Substitutions in a minibinder modelled against a bacterial serine protease

The target was a bacterial serine protease, possibly a single domain of a larger protein. Its binding site combined nonpolar strand residues with neighbouring loops, several of them bearing arginine.

Target sequence: MSFAAELATVAERLRRATVQVRGRSPGTGSGIVWRPRLIVTNAHVATGRSVVIESADGAVLKARLAASDRQRDLAVLEADTEGLLPAELAASDALKVGALVFAVGNPLGLSGAVTTGIVYSLARTRRGAPLILADVRLLPGNSGGPLGDAAGRVVGVNTMILRGLAAAIPSDVVERFLRDLRLAA

Starting binder, 68 residues: GFDFGFAIGDNSPDYLIHMGELWLDRYTDPEGLRGAIEEFKEMRAEEEDPAAKKALSENIEDFEAELR

A model of the two together, with the target as the first chain:
Amino acid sequence: MSFAAELATVAERLRRATVQVRGRSPGTGSGIVWRPRLIVTNAHVATGRSVVIESADGAVLKARLAASDRQRDLAVLEADTEGLLPAELAASDALKVGALVFAVGNPLGLSGAVTTGIVYSLARTRRGAPLILADVRLLPGNSGGPLGDAAGRVVGVNTMILRGLAAAIPSDVVERFLRDLRLAA
Amino acid sequence: GFDFGFAIGDNSPDYLIHMGELWLDRYTDPEGLRGAIEEFKEMRAEEEDPAAKKALSENIEDFEAELR
Repeated sequence: MSFAAELATVAERLRRATVQVRGRSPGTGSGIVWRPRLIVTNAHVATGRSVVIESADGAVLKARLAASDRQRDLAVLEADTEGLLPAELAASDALKVGALVFAVGNPLGLSGAVTTGIVYSLARTRRGAPLILADVRLLPGNSGGPLGDAAGRVVGVNTMILRGLAAAIPSDVVERFLRDLRLAA
Repeated sequence: GFDFGFAIGDNSPDYLIHMGELWLDRYTDPEGLRGAIEEFKEMRAEEEDPAAKKALSENIEDFEAELR
């Protein structure tokens, strides 16, 4: 398999688990099919109790806001994802500076757009939470979409741009957030 | 300038406050904070809604306090 075909395969694995999220008009962003019936996105993207999502294959679904954490900037949407495969996930604590990464989202209304670059640093927020900084081009609409590794596994959720760098919430932080929700239920 | 926000179109006061809080938690260097302050000032100059202007002013004050 050629190098170009390998990159296309990685991009397709990430793209198939990426959804467009249409919050309150005219807001739009991205989300990740994290588990059956569960879509992860940013809290700043999912601004209503009910949102519309569109899968990579063009299926339009209604989703319900199941939980939101403003401080982490994470939200969980519940939808009937039958027929959609969840993302493959990798532990973010194995990620290294300089690793090849891919961002997928719906910037500027372009469905499933893909960009690539490298992990710039593994930083921490003021509150001490881990944060991935990547030298990958993000645009409005990438929020809530995946940052993936060279195997097409999700290592983070894109949240914002910091001084021209992509900032992503590590998958380990997302998993902790989801565990907290189960304990609260 | 610095890029702000990832969702297109929601400039309500609550959204602006939320984005300010996220950015303050994540801009850990003084140059980043100064750049964000300048972007908030530019947004405020263009904003017509008094409540949104007030939210942007609150963000600016919070960021300036962190620099002190």

At the start, the binder's N-terminal loop lay against target M160 and I161, and its first helix ran from target H44 and R70 to target T125, R126 and R127. All structures and effects on binding described here were computed rather than measured. Each mutant was made from, and compared with, the running best, initially the starting design. Substitutions always refer to the binder.

D14Y was predicted to be severely damaging. In the first helix, D14 had formed a salt bridge with target R70, and the mutant could not be placed on the target with confidence. Tyrosine is bulky and uncharged, so the loss of charge pairing was a plausible cause.

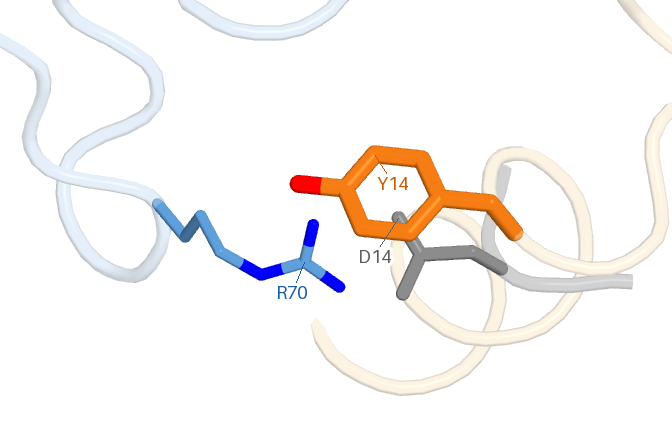
D14Y laid onto the earlier design's pose, with the old side chain in gray, the new one in orange and target R70 in blue. Only one of the repeated predictions is pictured each time, with dashes for its possible hydrogen bonds; a bond that most other predictions lack is treated as absent in the text.

The combination of L22V, D25T and G32F was expected to hurt greatly. In the first helix, L22 had rested against target D73, while D25 had hydrogen-bonded to target T125 and the backbone of R126 and R127. G32, in the second helix, had only grazed target R163. No reliable pose emerged. Disruption of the D25 network may have contributed, but the substitutions could not be judged separately.

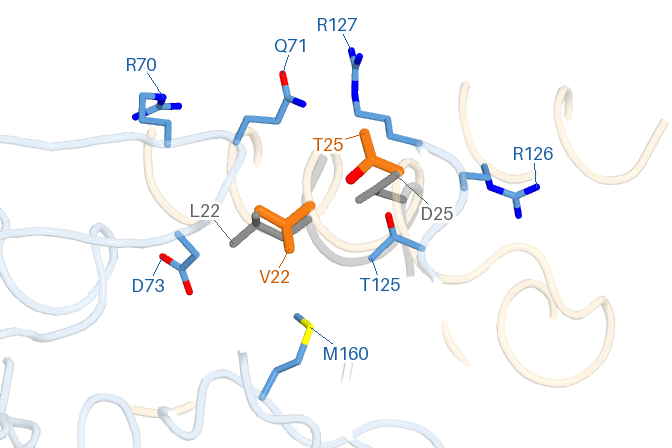
D25T and L22V laid onto the earlier design's pose, with target R70, D73, T125, R126, R127 and M160.

For F6Q, the prediction was again strongly damaging. In the N-terminal loop, F6 had nestled among target L138, S143, T159, M160 and I161, whereas the mutant's placement was uncertain. A polar amide was probably a poor substitute for a ring on this largely nonpolar patch.

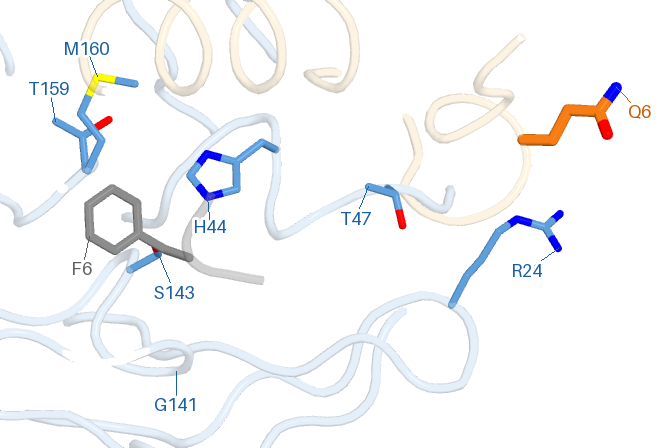
F6Q laid onto the earlier design's pose, near target H44, G141, S143, T159 and M160.

Y27I was predicted to be highly advantageous and became the running best. In the loop after the first helix, Y27 had lain against target L162 and R163, with its backbone hydrogen-bonded to target R126. Isoleucine kept that bond and the L162 contact but no longer leaned on R163. No new contact explained the gain, although a smaller side chain may have been easier to accommodate.

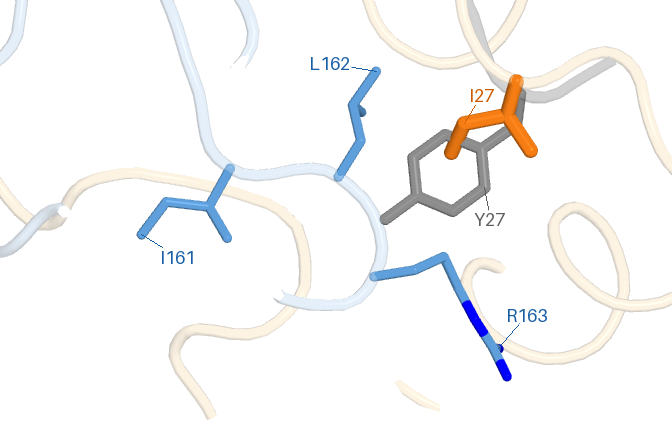
Y27I beside target I161, L162 and R163.

I8N was predicted to be tolerated, with no gain, and was not kept. In the N-terminal loop, I8 had only brushed target S25 through T28 and H44, and asparagine brushed P26 and G27. Such a loosely engaged side chain presumably had little to lose by becoming polar.

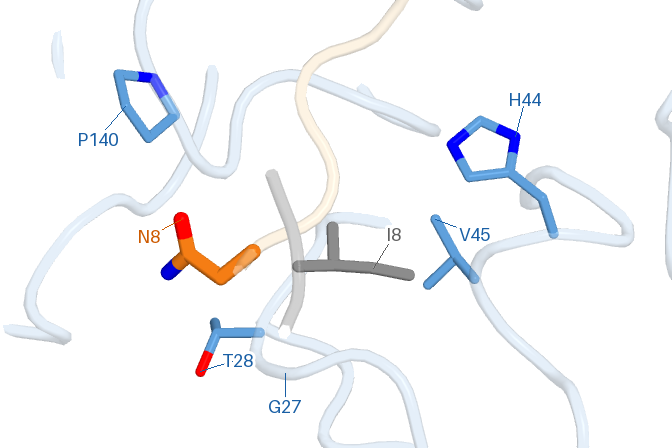
I8N with target G27, T28, H44, V45 and P140.

G5I was expected to hurt and was set aside. Both glycine and isoleucine made only marginal contact with target I161 from this loop position. Contacts gained elsewhere, including binder F2 against target R163, did not account for the decline. A β-branched residue may have restricted backbone conformations that glycine allowed.

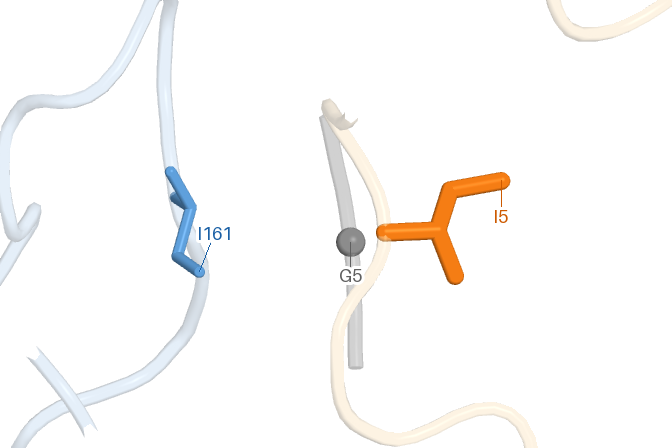
G5I next to target I161.

W23L had an essentially neutral predicted effect, so the running best retained tryptophan. Either side chain reached target M160 from the first helix. In the mutant, binder D3 and G5 gained backbone hydrogen bonds with target G164 and I161, respectively, and binder F4 met target L162. However, binder M19 lost contact with target H44, as did binder I27 with target L162. These changes may have offset one another.

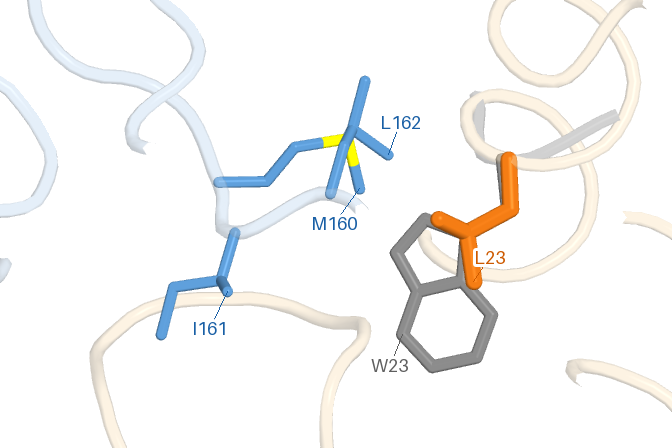
W23L with target M160, I161 and L162.

D25L was predicted to be very damaging and was dropped. Near the end of the first helix, D25 had combined its hydrogen bonds to target T125, R126 and R127 with a salt bridge to R127. The mutant had no dependable bound arrangement. Leucine offers neither charge nor side-chain hydrogen bonds, which suggested that this stretch of the target favored the carboxylate.

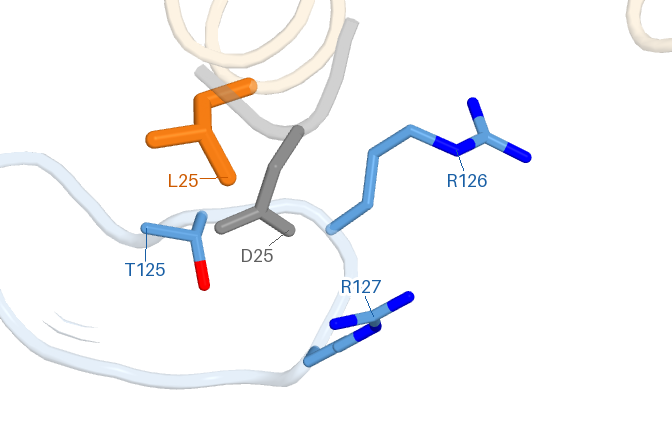
D25L alongside target T125, R126 and R127.

I8L was expected neither to help nor to hurt, and I8 stayed. The isoleucine's faint contacts with target S25 through T28 and H44 gave way to a faint contact with P26. As with asparagine, side-chain identity appeared to matter little here in this background.

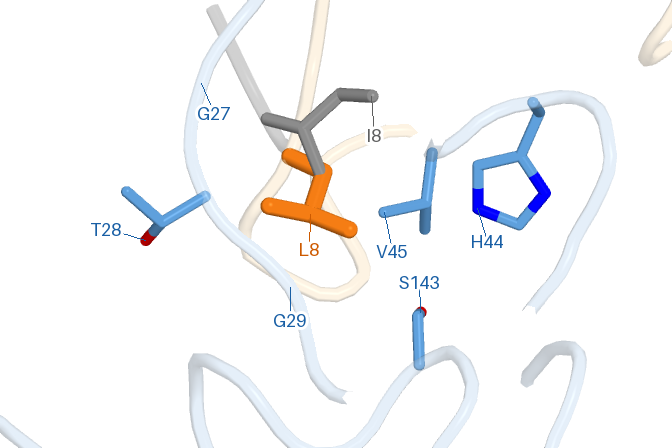
I8L among target G27, T28, G29, H44, V45 and S143.

A damaging effect was predicted for E66N, which was not carried forward. From the third helix, E66 had lain against target R126 and formed a salt bridge with it. The shorter, neutral asparagine scarcely reached that arginine, and a new contact between binder R26 and target L162 apparently did not compensate.

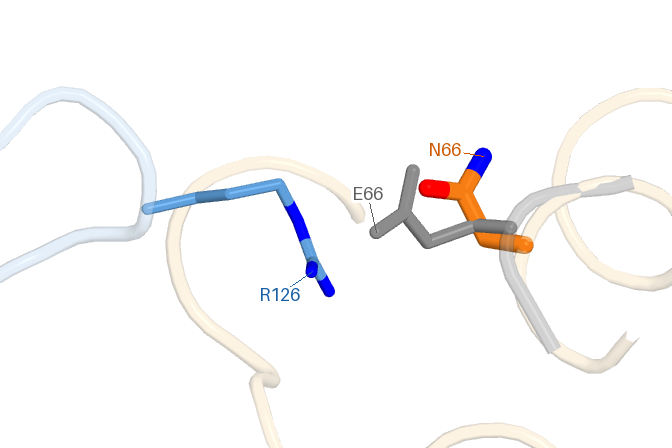
E66N and target R126.

I27V was predicted to be tolerated but did not displace the running best. Valine preserved the backbone hydrogen bond to target R126 and gave up the packing against target L162, while the backbone of binder D14 gained a bond to target R70. The L162 contact thus seemed dispensable, and the benefit of Y27I may have come mainly from exchanging a large ring for a compact, branched side chain.

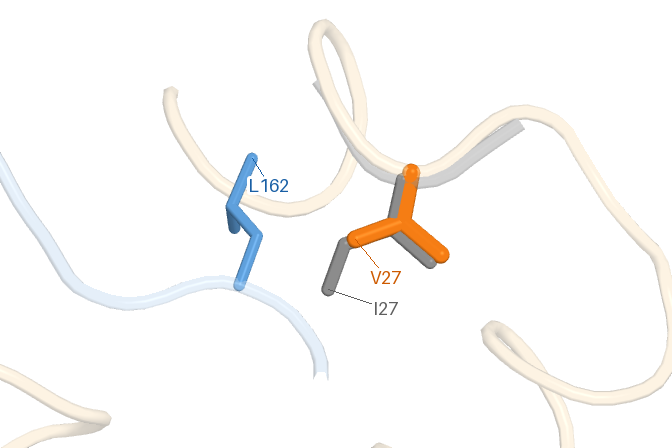
I27V near target L162.

H18Y was expected to hurt substantially and was rejected. Midway along the first helix, H18 had fitted against target A43, H44 and R70 and hydrogen-bonded to the R70 backbone. Tyrosine kept all but the A43 contact and added a hydrogen bond to target D73. Elsewhere, though, binder D14 lost its salt bridge with target R70, and binder R26 lost hydrogen bonds to target T159 and the R72 backbone. The larger ring may have shifted the helix, gaining a local bond at the expense of its neighbours.

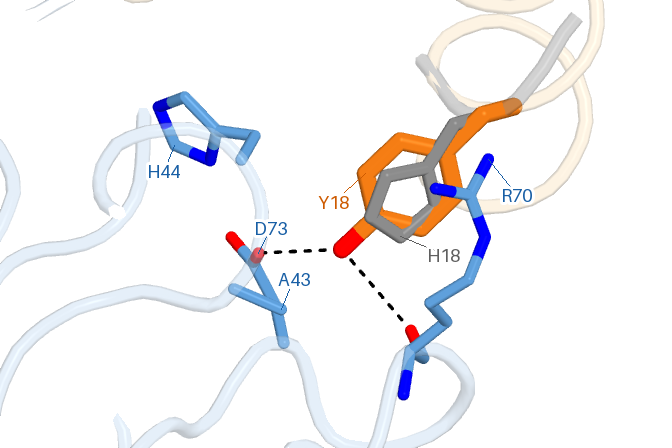
H18Y with target A43, H44, R70 and D73.

Together, F4L, F6Y and D10P were predicted to be damaging, and none was kept. All lay in the N-terminal loop. F6, which in the running best rested on target M160, exchanged that packing for a backbone hydrogen bond to target S143. Binder positions 4 and 10 remained peripheral, near target I161 and S25, respectively. The added hydroxyl or the rigid proline could have disturbed the loop, but no single cause was isolated.

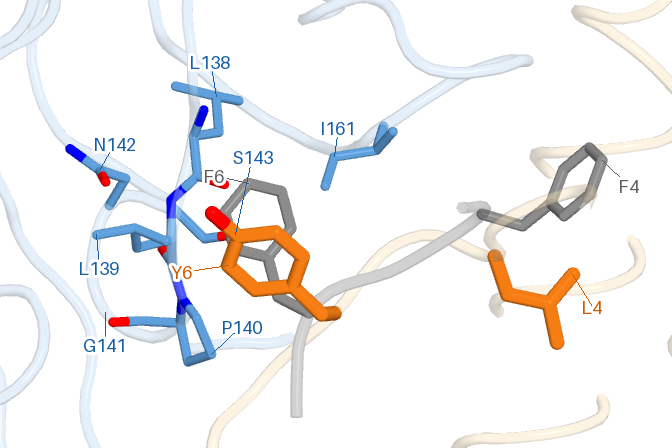
F6Y and F4L with target L138 through S143 and I161.

F6V was predicted to be tolerated, leaving the running best unchanged. In place of the phenylalanine's contact with target M160, valine settled against target L138, L139 and I161. Set beside F6Q, this suggested that nonpolar character mattered more at this position than an aromatic ring.

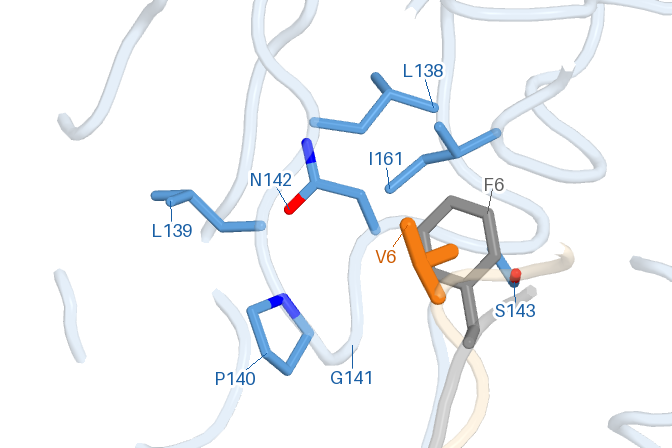
F6V beside target L138 through S143 and I161.

H18R was expected to hurt severely, and histidine remained. The contacts of H18 with target A43, H44 and R70 gave way to a complex that could not be modelled confidently. A long, positive side chain may have been both crowded and repelled near R70. Both replacements at this position were larger than histidine, consistent with limited room.

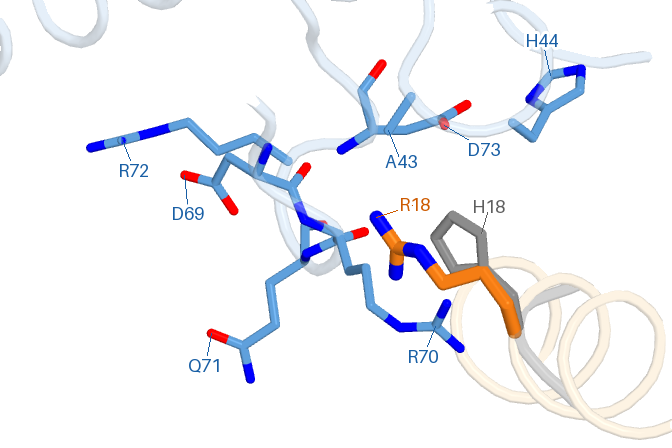
H18R laid onto the earlier design's pose, with target A43, H44 and D69 through D73.

The mutant carrying F2P, Y15H and G35E was predicted to be advantageous and became the running best. In the second helix, E35 formed a salt bridge with target R163 where glycine had made no lasting contact. H15 lay against target H44 as tyrosine had, and P2 grazed target I161, whereas F2 had lacked a steady partner. Binder D3, G5 and A7 gained backbone hydrogen bonds with target G164, I161 and G141, respectively, while binder M19 lost contact with target H44. The new charge pair and a better-seated loop were both plausible contributors, but no individual substitution could be credited.

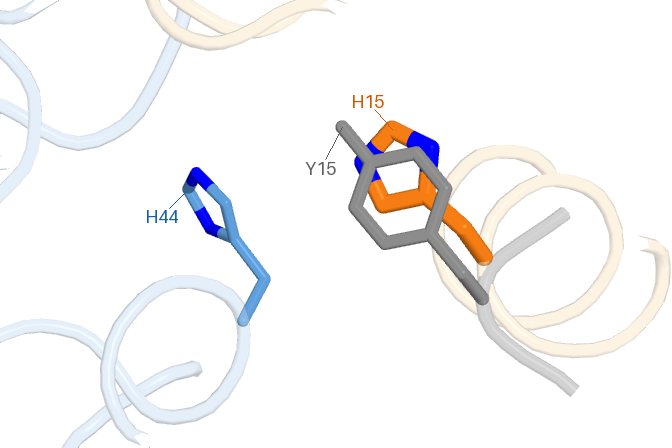
Y15H next to target H44.

F4D, I8H and R26M were jointly expected to hurt and were discarded. F4 had by then settled against target L162 and R163, whereas aspartate only skimmed target I161. I8 had packed against target T28, G29 and V45, and histidine instead engaged target G27 through packing and a backbone bond. At the end of the first helix, methionine retained the contacts of R26 with target L131 and M160 and reached L162, but lost the hydrogen bonds to target R72 and T159. Binder D3 and G5 also lost their backbone pairing with the target. Losses in the loop, the helix or both could have been responsible.

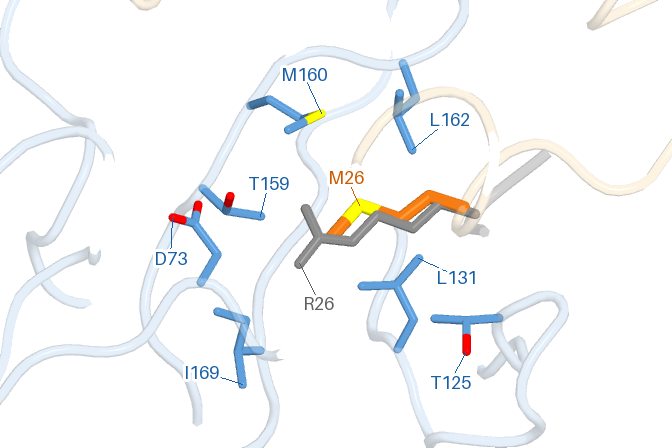
R26M among target D73, T125, L131, T159, M160, L162 and I169.

W23L, made now alongside P2, H15 and E35, was predicted to be strongly advantageous and became the running best. Leucine lay against target M160 just as tryptophan had, so its own contacts did not explain the gain. Because the same substitution had earlier been neutral, its value appeared to depend on the surrounding sequence. One possibility was that the smaller side chain better suited an N-terminal loop already paired with the target near I161.

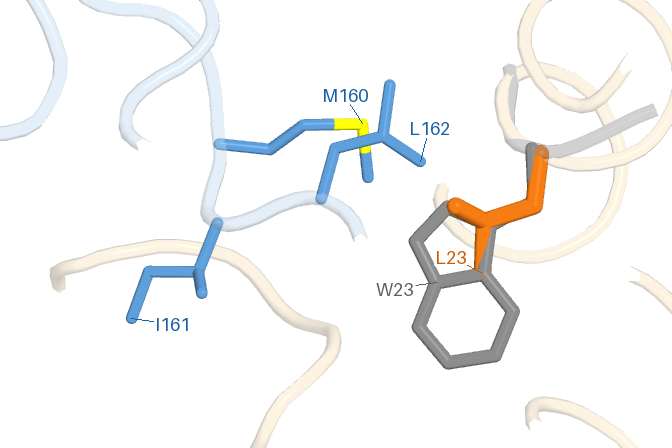
W23L with target M160, I161 and L162.

The best design overall carried F2P, Y15H, W23L, Y27I and G35E. It had a confidently modelled interface and was predicted to bind far better than the start.

Final binder sequence: GPDFGFAIGDNSPDHLIHMGELLLDRITDPEGLREAIEEFKEMRAEEEDPAAKKALSENIEDFEAELR

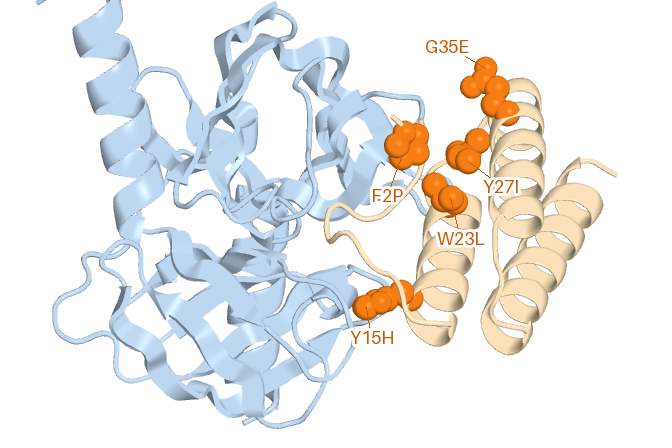
The whole final complex, with the target in pale blue, the binder in pale orange and side chains that differ from the start as orange spheres.

Overall, the predictions favored acidic binder residues facing the target's arginines: D14 at R70, D25 at R127 and E66 at R126. Replacing any of these alone with a neutral residue was expected to hurt. Binder E21 paired with target R70, and binder D29 and E35 with target R163, in the same pattern, although none was tested alone. The first helix was best served by histidine at position 18, against target A43, H44 and R70. Binder R26 supplied both packing and hydrogen bonds around target T159, though it was only changed in combination.

Toward target M160, I161 and L162, the predictions favored nonpolar binder side chains: phenylalanine or valine at position 6, isoleucine or valine at 27 and, in the final background, leucine at 23. Glycine was preferred to isoleucine at position 5, where the binder's backbone came to pair with the target's, while position 8 was permissive when loosely engaged. The models argued against removing the acidic anchors, enlarging positions 5 or 18, placing a polar amide at 6 or keeping tyrosine at 27.